Designing a nanobody against ApaG

The target is the Co2+/Mg2+ efflux protein ApaG from a Marinimicrobia bacterium.

Target sequence: MKNNVIITVKSKYLADKSLPQKSYFLFSYKVNILNKRADSVRLISRYWNIIDGDGNNEDIYGPGVVGQQPWIKKNERFEYTSYCPLKTPIGKMGGAFQMTKDEIEFFDVPILHFELAANQELN

Starting nanobody, numbered sequentially along the chain: DVQLVESGGGLVQPGGSLRLSCAASGRTIDDRTMGWFRQAPGKEREFVVAIIMGGVTRDAVSLEGRFTISRDNAKNTVYLQINSLRPEDTAVYYCASSEGLNFERLEDPEYYDYWGQGTLVTVSS

This is the structural model for those sequences.
Amino acid sequence: MKNNVIITVKSKYLADKSLPQKSYFLFSYKVNILNKRADSVRLISRYWNIIDGDGNNEDIYGPGVVGQQPWIKKNERFEYTSYCPLKTPIGKMGGAFQMTKDEIEFFDVPILHFELAANQELN
Amino acid sequence: DVQLVESGGGLVQPGGSLRLSCAASGRTIDDRTMGWFRQAPGKEREFVVAIIMGGVTRDAVSLEGRFTISRDNAKNTVYLQINSLRPEDTAVYYCASSEGLNFERLEDPEYYDYWGQGTLVTVSS
């Protein structure tokens, strides 16, 4: 079912903040939420599934995003950046945001898995 | 095991500033998540700010950027700089350490494995 809420994510490997010799690979990801509904929606909670390059899987649930539960008006965007450390140079993230229009009925907006990949430019 | 000892608390006037220290021993903190929490009388422990390996920080939005964490790996110490102090900032401030890598759980006190005993900050009204 389409909810007319469009979520896009751009990720970036942060080489200067990573320590590969300690199996520490840090990524940022910028989330953009566009509300194409006729009404306002509020982001209530997040779910993230994180899969590293070894296939290890972690499910994370939490209220809001970056400490906020924003209302997003018709045709408005909400954008934020967060971070994902991995023990491997490649992995992926995906999940869902729980949203509501009236704080009575809630629905999930899926976030398709996107890749987290360390710098693949060589020499 | 890591032992954490906070210091620098005391009585301050509204609008003032204060710097708290958290000295770690038993283990280096350079590859650890470090956080600051506070607990006002009659309230639950509240997230203030954290720093992860690589130097990325996250603070509580409700605190309006008045709280800044920094880390001195050579001294095995983290600091909490508190600016524009308000009476509602009166609390016991706790330093905490986590062995985990989960950036999405920094606000959760259960994410942290080691805790200091706390240092009291009192802001006069």
């Amino acid at each position: 079912m389409k909810n007319n809420v469009i979520i896009t994510v751009k990720s970036k490997y942060l080489a200067d903040k990573s320590l590969p010799q300690k199996s520490y690979f840090l990524f940022s990801y910028k989330v953009n939420i566009l509300n194409k509904r006729a009404d306002s929606v509020r982001l209530i909670s997040r779910y993230w599934n994180i899969i590293d390059g070894d296939g290890n899987n972690e499910d994370i649930y939490g209220p809001g995003v970056v400490g906020q539960q924003p209302w997003i008006k018709k045709n408005e965007r909400f954008e934020y950046t967060s971070y994902c450390p991995l023990k491997t140079p490649i992995g992926k993230m995906g999940g869902a945001f729980q949203m509501t229009k009236d704080e009575i009925e809630f629905f999930d907006v899926p976030i398709l898995h996107f890749e987290l990949a360390a710098n693949q430019e060589l020499n | 095991d890591v032992q954490l000892v906070e210091s620098g608390g005391g009585l301050v006037q509204p609008g003032g500033s204060l710097r708290l220290s958290c000295a770690a021993s038993g283990r280096t903190i350079d590859d650890r998540t470090m956080g600051w929490f506070r607990q006002a009388p009659g309230k639950e422990r509240e997230f203030v700010v954290a720093i992860i390996m690589g130097g990325v920080t996250r603070d509580a939005v409700s605190l309006e950027g008045r709280f800044t964490i920094s880390r001195d790996n050579a001294k095995n110490t983290v600091y909490l700089q508190i600016n524009s102090l308000r009476p509602e900032d009166t609390a016991v401030y706790y330093c905490a350490s986590s062995e985990g890598l989960n950036f999405e759980r920094l606000e959760d006190p259960e994410y942290y494995d080691y805790w200091g005993q706390g240092t009291l900050v009192t802001v006069s009204s």

All structures and binding effects described here are predicted by computation rather than measured in a laboratory.

1. In the binder's CDR3, Leu101 rests against the target's Tyr24, Pro85 and Lys87. Nearby, Glu104 hydrogen-bonds to Tyr29, Ser82 and, through backbone, Arg46, forms a salt bridge with Arg46, and touches Trp48 and Ile60. Is the Leu101Tyr, Glu104Tyr variant predicted to hold the target more tightly? Seemingly not; its grip loosens greatly, and the model cannot place it reliably. Losing Glu104's charged network is a likely cause, though either mutation could contribute.

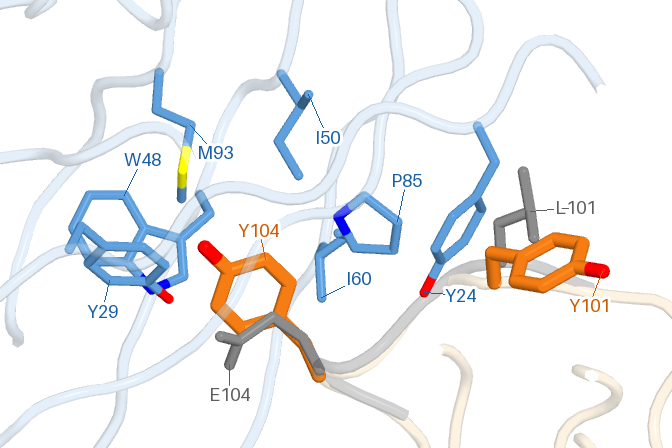
Leu101Tyr and Glu104Tyr overlaid on the starting pose near target Tyr24, Tyr29 and Trp48, with old side chains gray, new ones orange and target residues blue. Each close-up shows one of several predicted models, with close polar atoms joined by dashes; the discussion ignores those that don't recur across predictions.

2. Binder Arg58, in CDR2, touches target Val66 and sits near the like-charged Arg46, while Phe103, in CDR3, leans on Tyr83. In the model, do Arg58Phe and Phe103Gln tighten or loosen the complex? They loosen it considerably. Both new residues meet Tyr83, and Gln103 hydrogen-bonds to Ser82, but Glu104 loses its own bond to that serine. Glutamine may compete for Ser82 while replacing a useful ring.

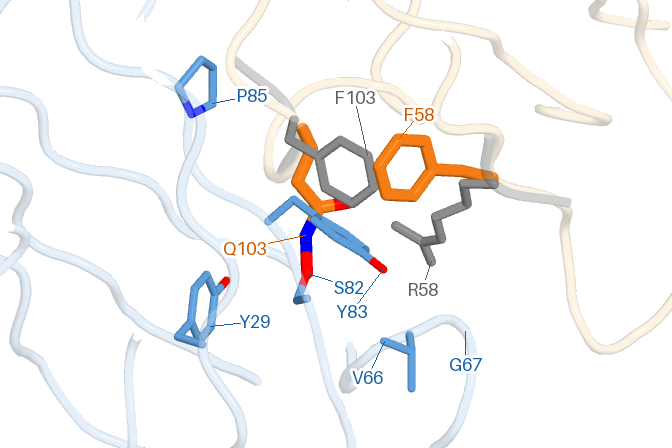
Arg58Phe and Phe103Gln with target Val66, Ser82 and Tyr83.

3. Binder Asp30, in CDR1, grazes target Lys22, and Phe103 lies against Tyr83. What is the predicted binding outcome of Asp30Asn with Phe103Val? Binding is impaired. Asn30 makes no lasting contact, and Val103 only brushes Tyr83 and Pro85. Valine is probably too short to replace the ring, although the lost charge at position 30 may also matter.

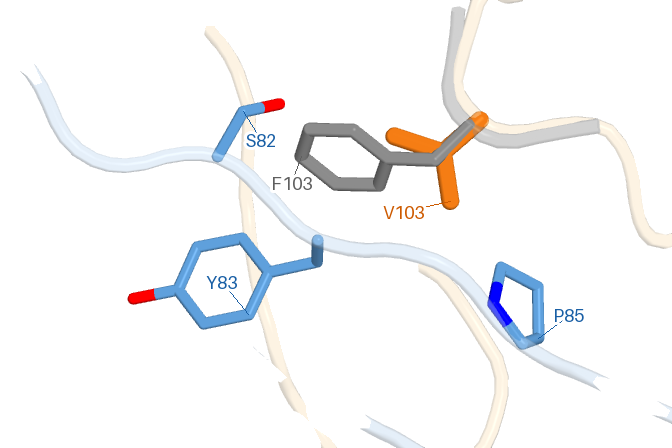
Phe103Val with target Ser82, Tyr83 and Pro85.

4. Binder Met53, in CDR2, touches target Leu19 and Tyr24, with a backbone hydrogen bond to the latter. Asn102, in CDR3, hydrogen-bonds to Glu58 and touches Ile60. Should the Met53Phe, Asn102Phe variant hold on more tightly? Seemingly not; its predicted grip is far looser. Phe53 keeps the same partners, while Phe102 meets Ile50, Glu58, Ile60 and Pro85 without the hydrogen bond. A nonpolar ring may sit poorly beside Glu58's charge, but neither mutation is tested alone.

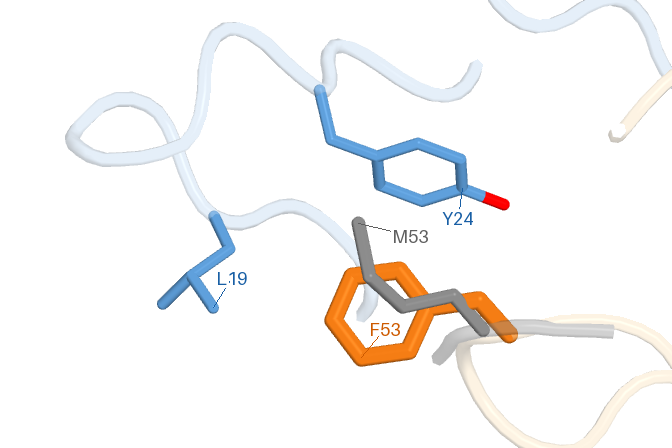
Met53Phe with target Leu19 and Tyr24.

5. Binder Val56, in CDR2, contacts target Lys17 and Tyr83, and Leu101 meets Tyr24, Pro85 and Lys87. Do Val56Gln and Leu101Ser tighten or loosen the modelled complex? They loosen it sharply. Gln56 keeps only Tyr83 and Ser101 only Pro85, while binder Ile52 leaves Leu26 and Arg58 leaves Val66. The polar replacements seem to thin the packing in both loops.

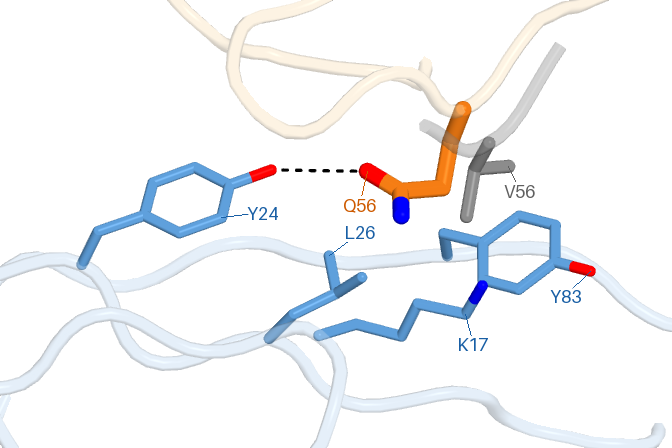
Val56Gln with target Lys17, Leu26 and Tyr83.

6. Binder Asp31, in CDR1, makes glancing contact with target Lys22. How does Asp31Thr affect predicted binding? Binding improves, and this variant becomes the running best. Thr31 also just grazes Lys22, but in CDR3 Arg105 gains a salt bridge with Glu58, a hydrogen bond to Asp59's backbone and contact with Ile60. The benefit appears indirect, and the contacts do not reveal how it arises.

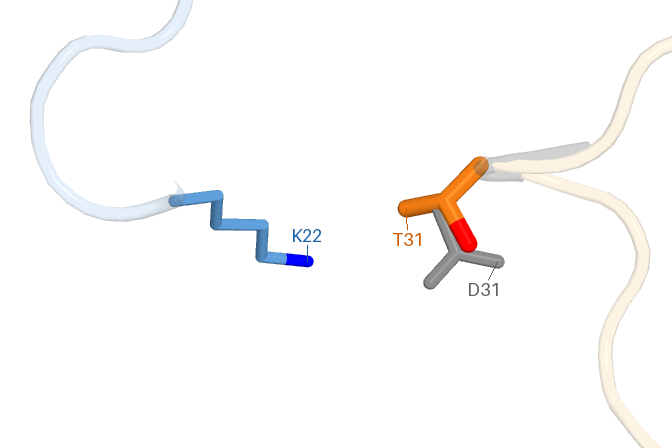
Asp31Thr with target Lys22.

7. In the running best, binder Leu101 only skims target Pro85. Is the Leu101Phe variant expected to hold on more tightly? Seemingly not; its grip loosens greatly. Phe101 reaches Tyr24, Pro85 and Lys87, yet binder Ile52 loses Leu26. The bulky ring may gain its contacts by nudging CDR2 out of place.

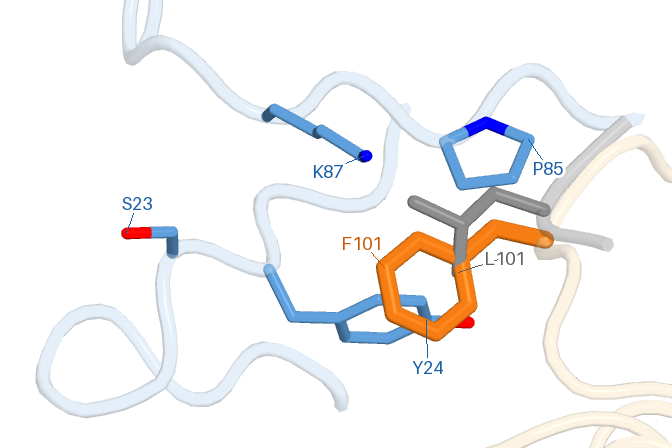
Leu101Phe with target Tyr24, Pro85 and Lys87.

8. Binder Phe103 rests on target Tyr83, and Glu104 bonds with Tyr29, Arg46 and Ser82. In the model, do Phe103Val and Glu104Gln tighten or loosen the complex? They loosen it drastically, leaving no dependable binding arrangement. Glutamine has glutamate's shape but cannot form the salt bridge with Arg46. Since round 3 also carries Val103 and suffers less, that charge probably matters.

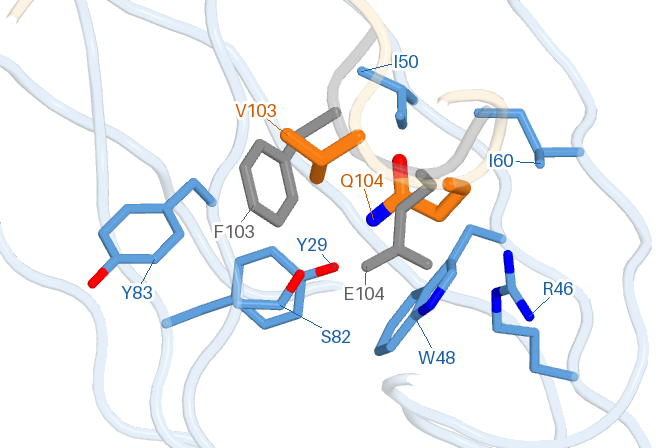
Phe103Val and Glu104Gln overlaid on the earlier design's pose, with target Tyr29, Arg46, Ser82 and Tyr83.

9. Binder Asn102 now touches target Ile60, as does Arg105, which also bonds with Glu58 and Asp59's backbone. What binding outcome is predicted for Asn102Lys with Arg105Lys? Binding is severely impaired. Lys102 takes over the salt bridge with Glu58, Lys105 hydrogen-bonds to Tyr61's backbone, and the binder shifts, parting Ile52 from Leu26. Keeping a salt bridge seems insufficient when the surrounding fit changes.

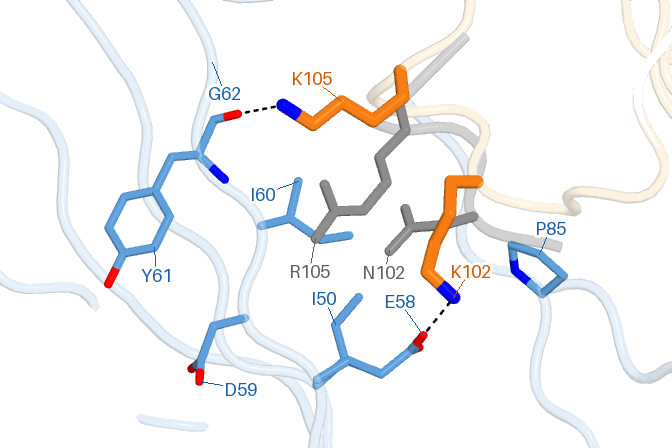
Asn102Lys and Arg105Lys with target Glu58, Asp59, Ile60 and Tyr61.

10. Binder Arg58 contacts target Val66, and Phe103 contacts Tyr83. Does the Arg58Lys, Phe103Ile variant hold on more tightly in the prediction? Seemingly not; its grip is far weaker, and its position on the target is uncertain. Preserving charge at 58 and hydrophobicity at 103 is not enough, so shape probably matters at one or both sites.

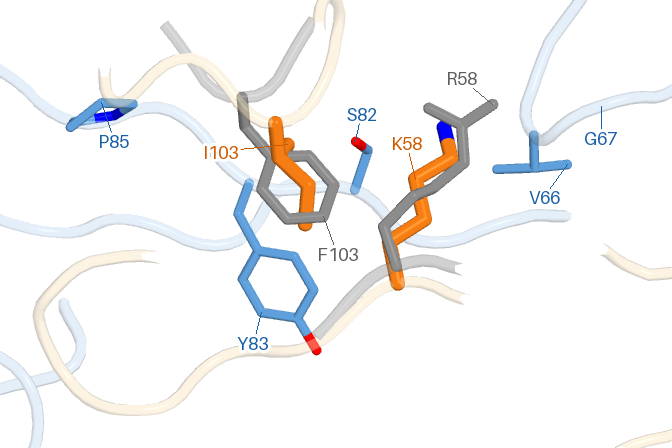
Arg58Lys and Phe103Ile with target Val66, Tyr83 and Pro85.

11. Binder Asn102 sits against target Ile60. Does Asn102His tighten or loosen the modelled complex? Neither; it is about as stable as before, and the running best keeps asparagine. His102 touches Ile50, Ile60, Cys84 and Pro85. The site apparently has room for a polar ring, though wider contact brings no clear gain.

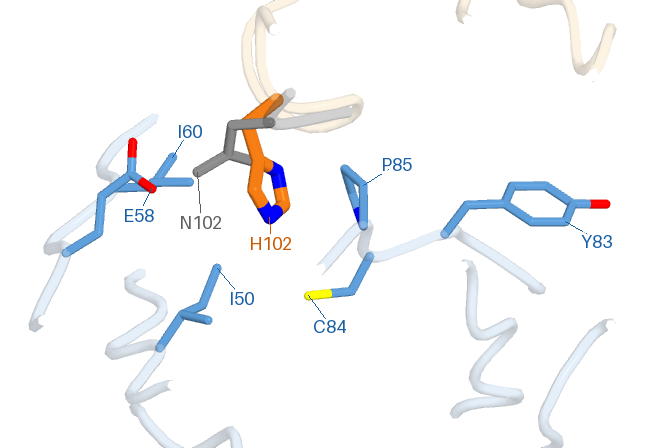
Asn102His with target Ile50, Ile60, Cys84 and Pro85.

12. Binder Leu101 lightly brushes target Pro85. How would you characterise the predicted effect of Leu101Ala? Binding is impaired. Ala101 meets Tyr24 and Pro85, but Asn102 leaves Ile60, and Arg105 loses its bonds to Glu58 and Asp59. So small a side chain may let CDR3 settle differently, at its neighbours' expense.

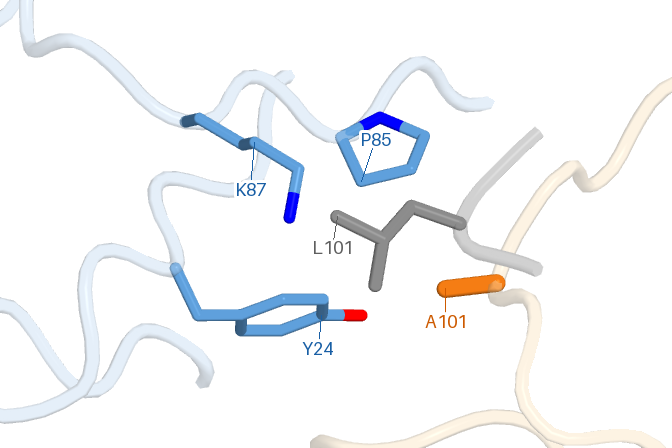
Leu101Ala with target Tyr24, Pro85 and Lys87.

13. Binder Leu101 skims target Pro85, and Phe103 leans on Tyr83. Is the Leu101Asn, Phe103Tyr variant predicted to hold on more tightly? Seemingly yes, and both mutations join the running best. Asn101 touches Tyr24, Tyr103 covers Ser82 and Tyr83, and Glu104 gains packing against Arg46, although Asn102 and Arg105 leave Ile60. Asparagine is close to leucine in size and tyrosine retains the ring, which may explain the fit, but their contributions cannot be separated.

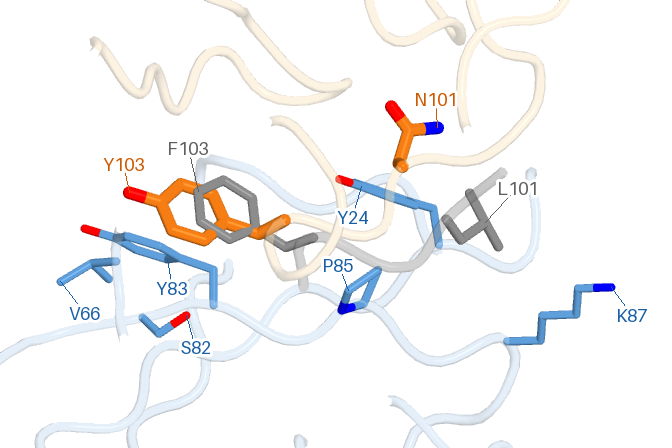
Leu101Asn and Phe103Tyr with target Tyr24, Ser82 and Tyr83.

14. In the binder's CDR3, Ser98 has no stable contact with the target, while Asn102 now hydrogen-bonds to Glu58. In the model, do Ser98Ala and Asn102Gln tighten or loosen the complex? They tighten it, and both are carried forward. Gln102 keeps the hydrogen bond and reaches Ile60 and Pro85, and Arg105 regains Ile60. The longer amide plausibly combines bonding with packing, though Ala98, still out of steady contact, could help by shaping the loop.

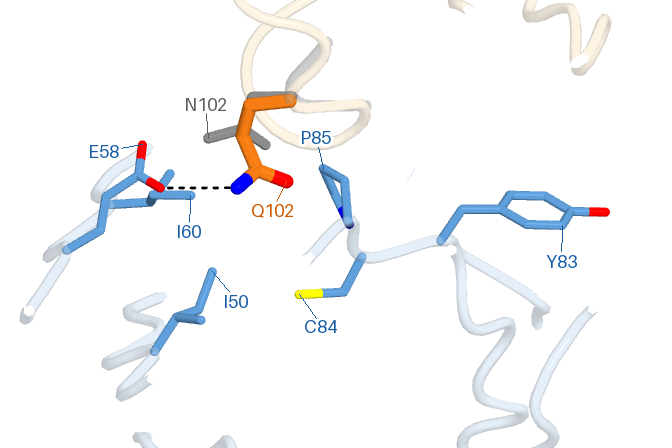
Asn102Gln with target Glu58, Ile60 and Pro85.

15. In the binder's CDR2, Gly54 lies in light contact with target Lys17 and Tyr24, and Arg58 touches Val66. What is the predicted outcome of Gly54Glu with Arg58Trp? Binding is badly impaired, and the model finds no trustworthy placement. Either a side chain at 54 or a large ring at 58 might crowd the interface, but there are no reliable contacts to check.

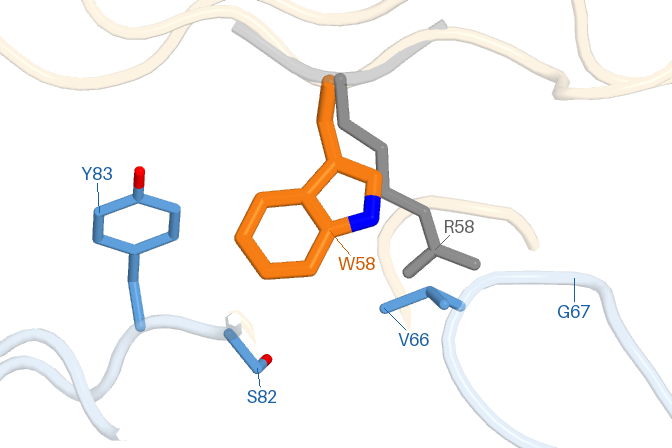
Arg58Trp overlaid on the earlier design's pose, with target Val66, Gly67 and Tyr83.

The best design overall comes from round 14 and carries Asp31Thr, Ser98Ala, Leu101Asn, Asn102Gln and Phe103Tyr. It is predicted to bind far better than the starting nanobody, with a confidently modelled interface.

Final sequence: DVQLVESGGGLVQPGGSLRLSCAASGRTIDTRTMGWFRQAPGKEREFVVAIIMGGVTRDAVSLEGRFTISRDNAKNTVYLQINSLRPEDTAVYYCASAEGNQYERLEDPEYYDYWGQGTLVTVSS

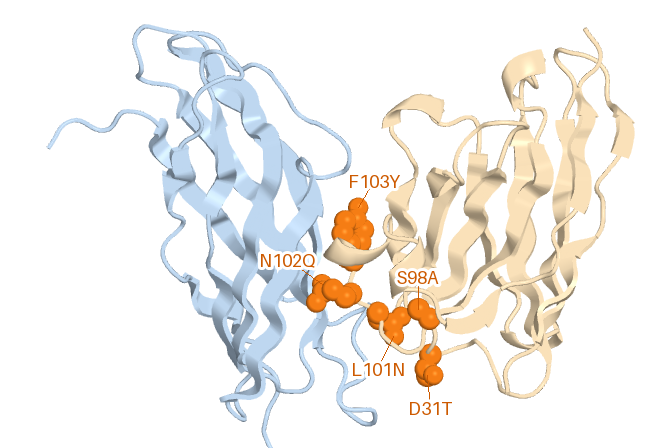
The final complex, with the target pale blue, the binder pale orange and side chains that differ from the start shown as orange spheres.

The predictions favor a binder whose CDR3 matches the charges and polar groups on ApaG's strands. Glutamate at binder position 104 appears central, bonding with target Tyr29, Arg46 and Ser82 beside Trp48 and Ile60. Binder Glu107 also pairs with Arg46, and Arg105 pairs with Glu58. Position 103 seems to need an aromatic ring against target Tyr83. Position 102 suits a neutral polar side chain near Glu58 and Ile60, and 101 a medium-sized one near Tyr24.

In CDR2, the predictions favor keeping Ile52 against target Leu26, Met53 against Leu19 and Tyr24, Val56 against Lys17 and Tyr83, and Arg58 against Val66, although this loop is only ever mutated alongside another change. In CDR1, threonine is preferred to aspartate at 31.

The clearest things to avoid are a bulky ring or a tiny side chain at 101. On the evidence of paired mutations, it also looks unwise to remove the charge at 104, lose the ring at 103, or replace Gly54 or Arg58. Extra contacts at one position appear to be worth little if they pull other binder residues off the target.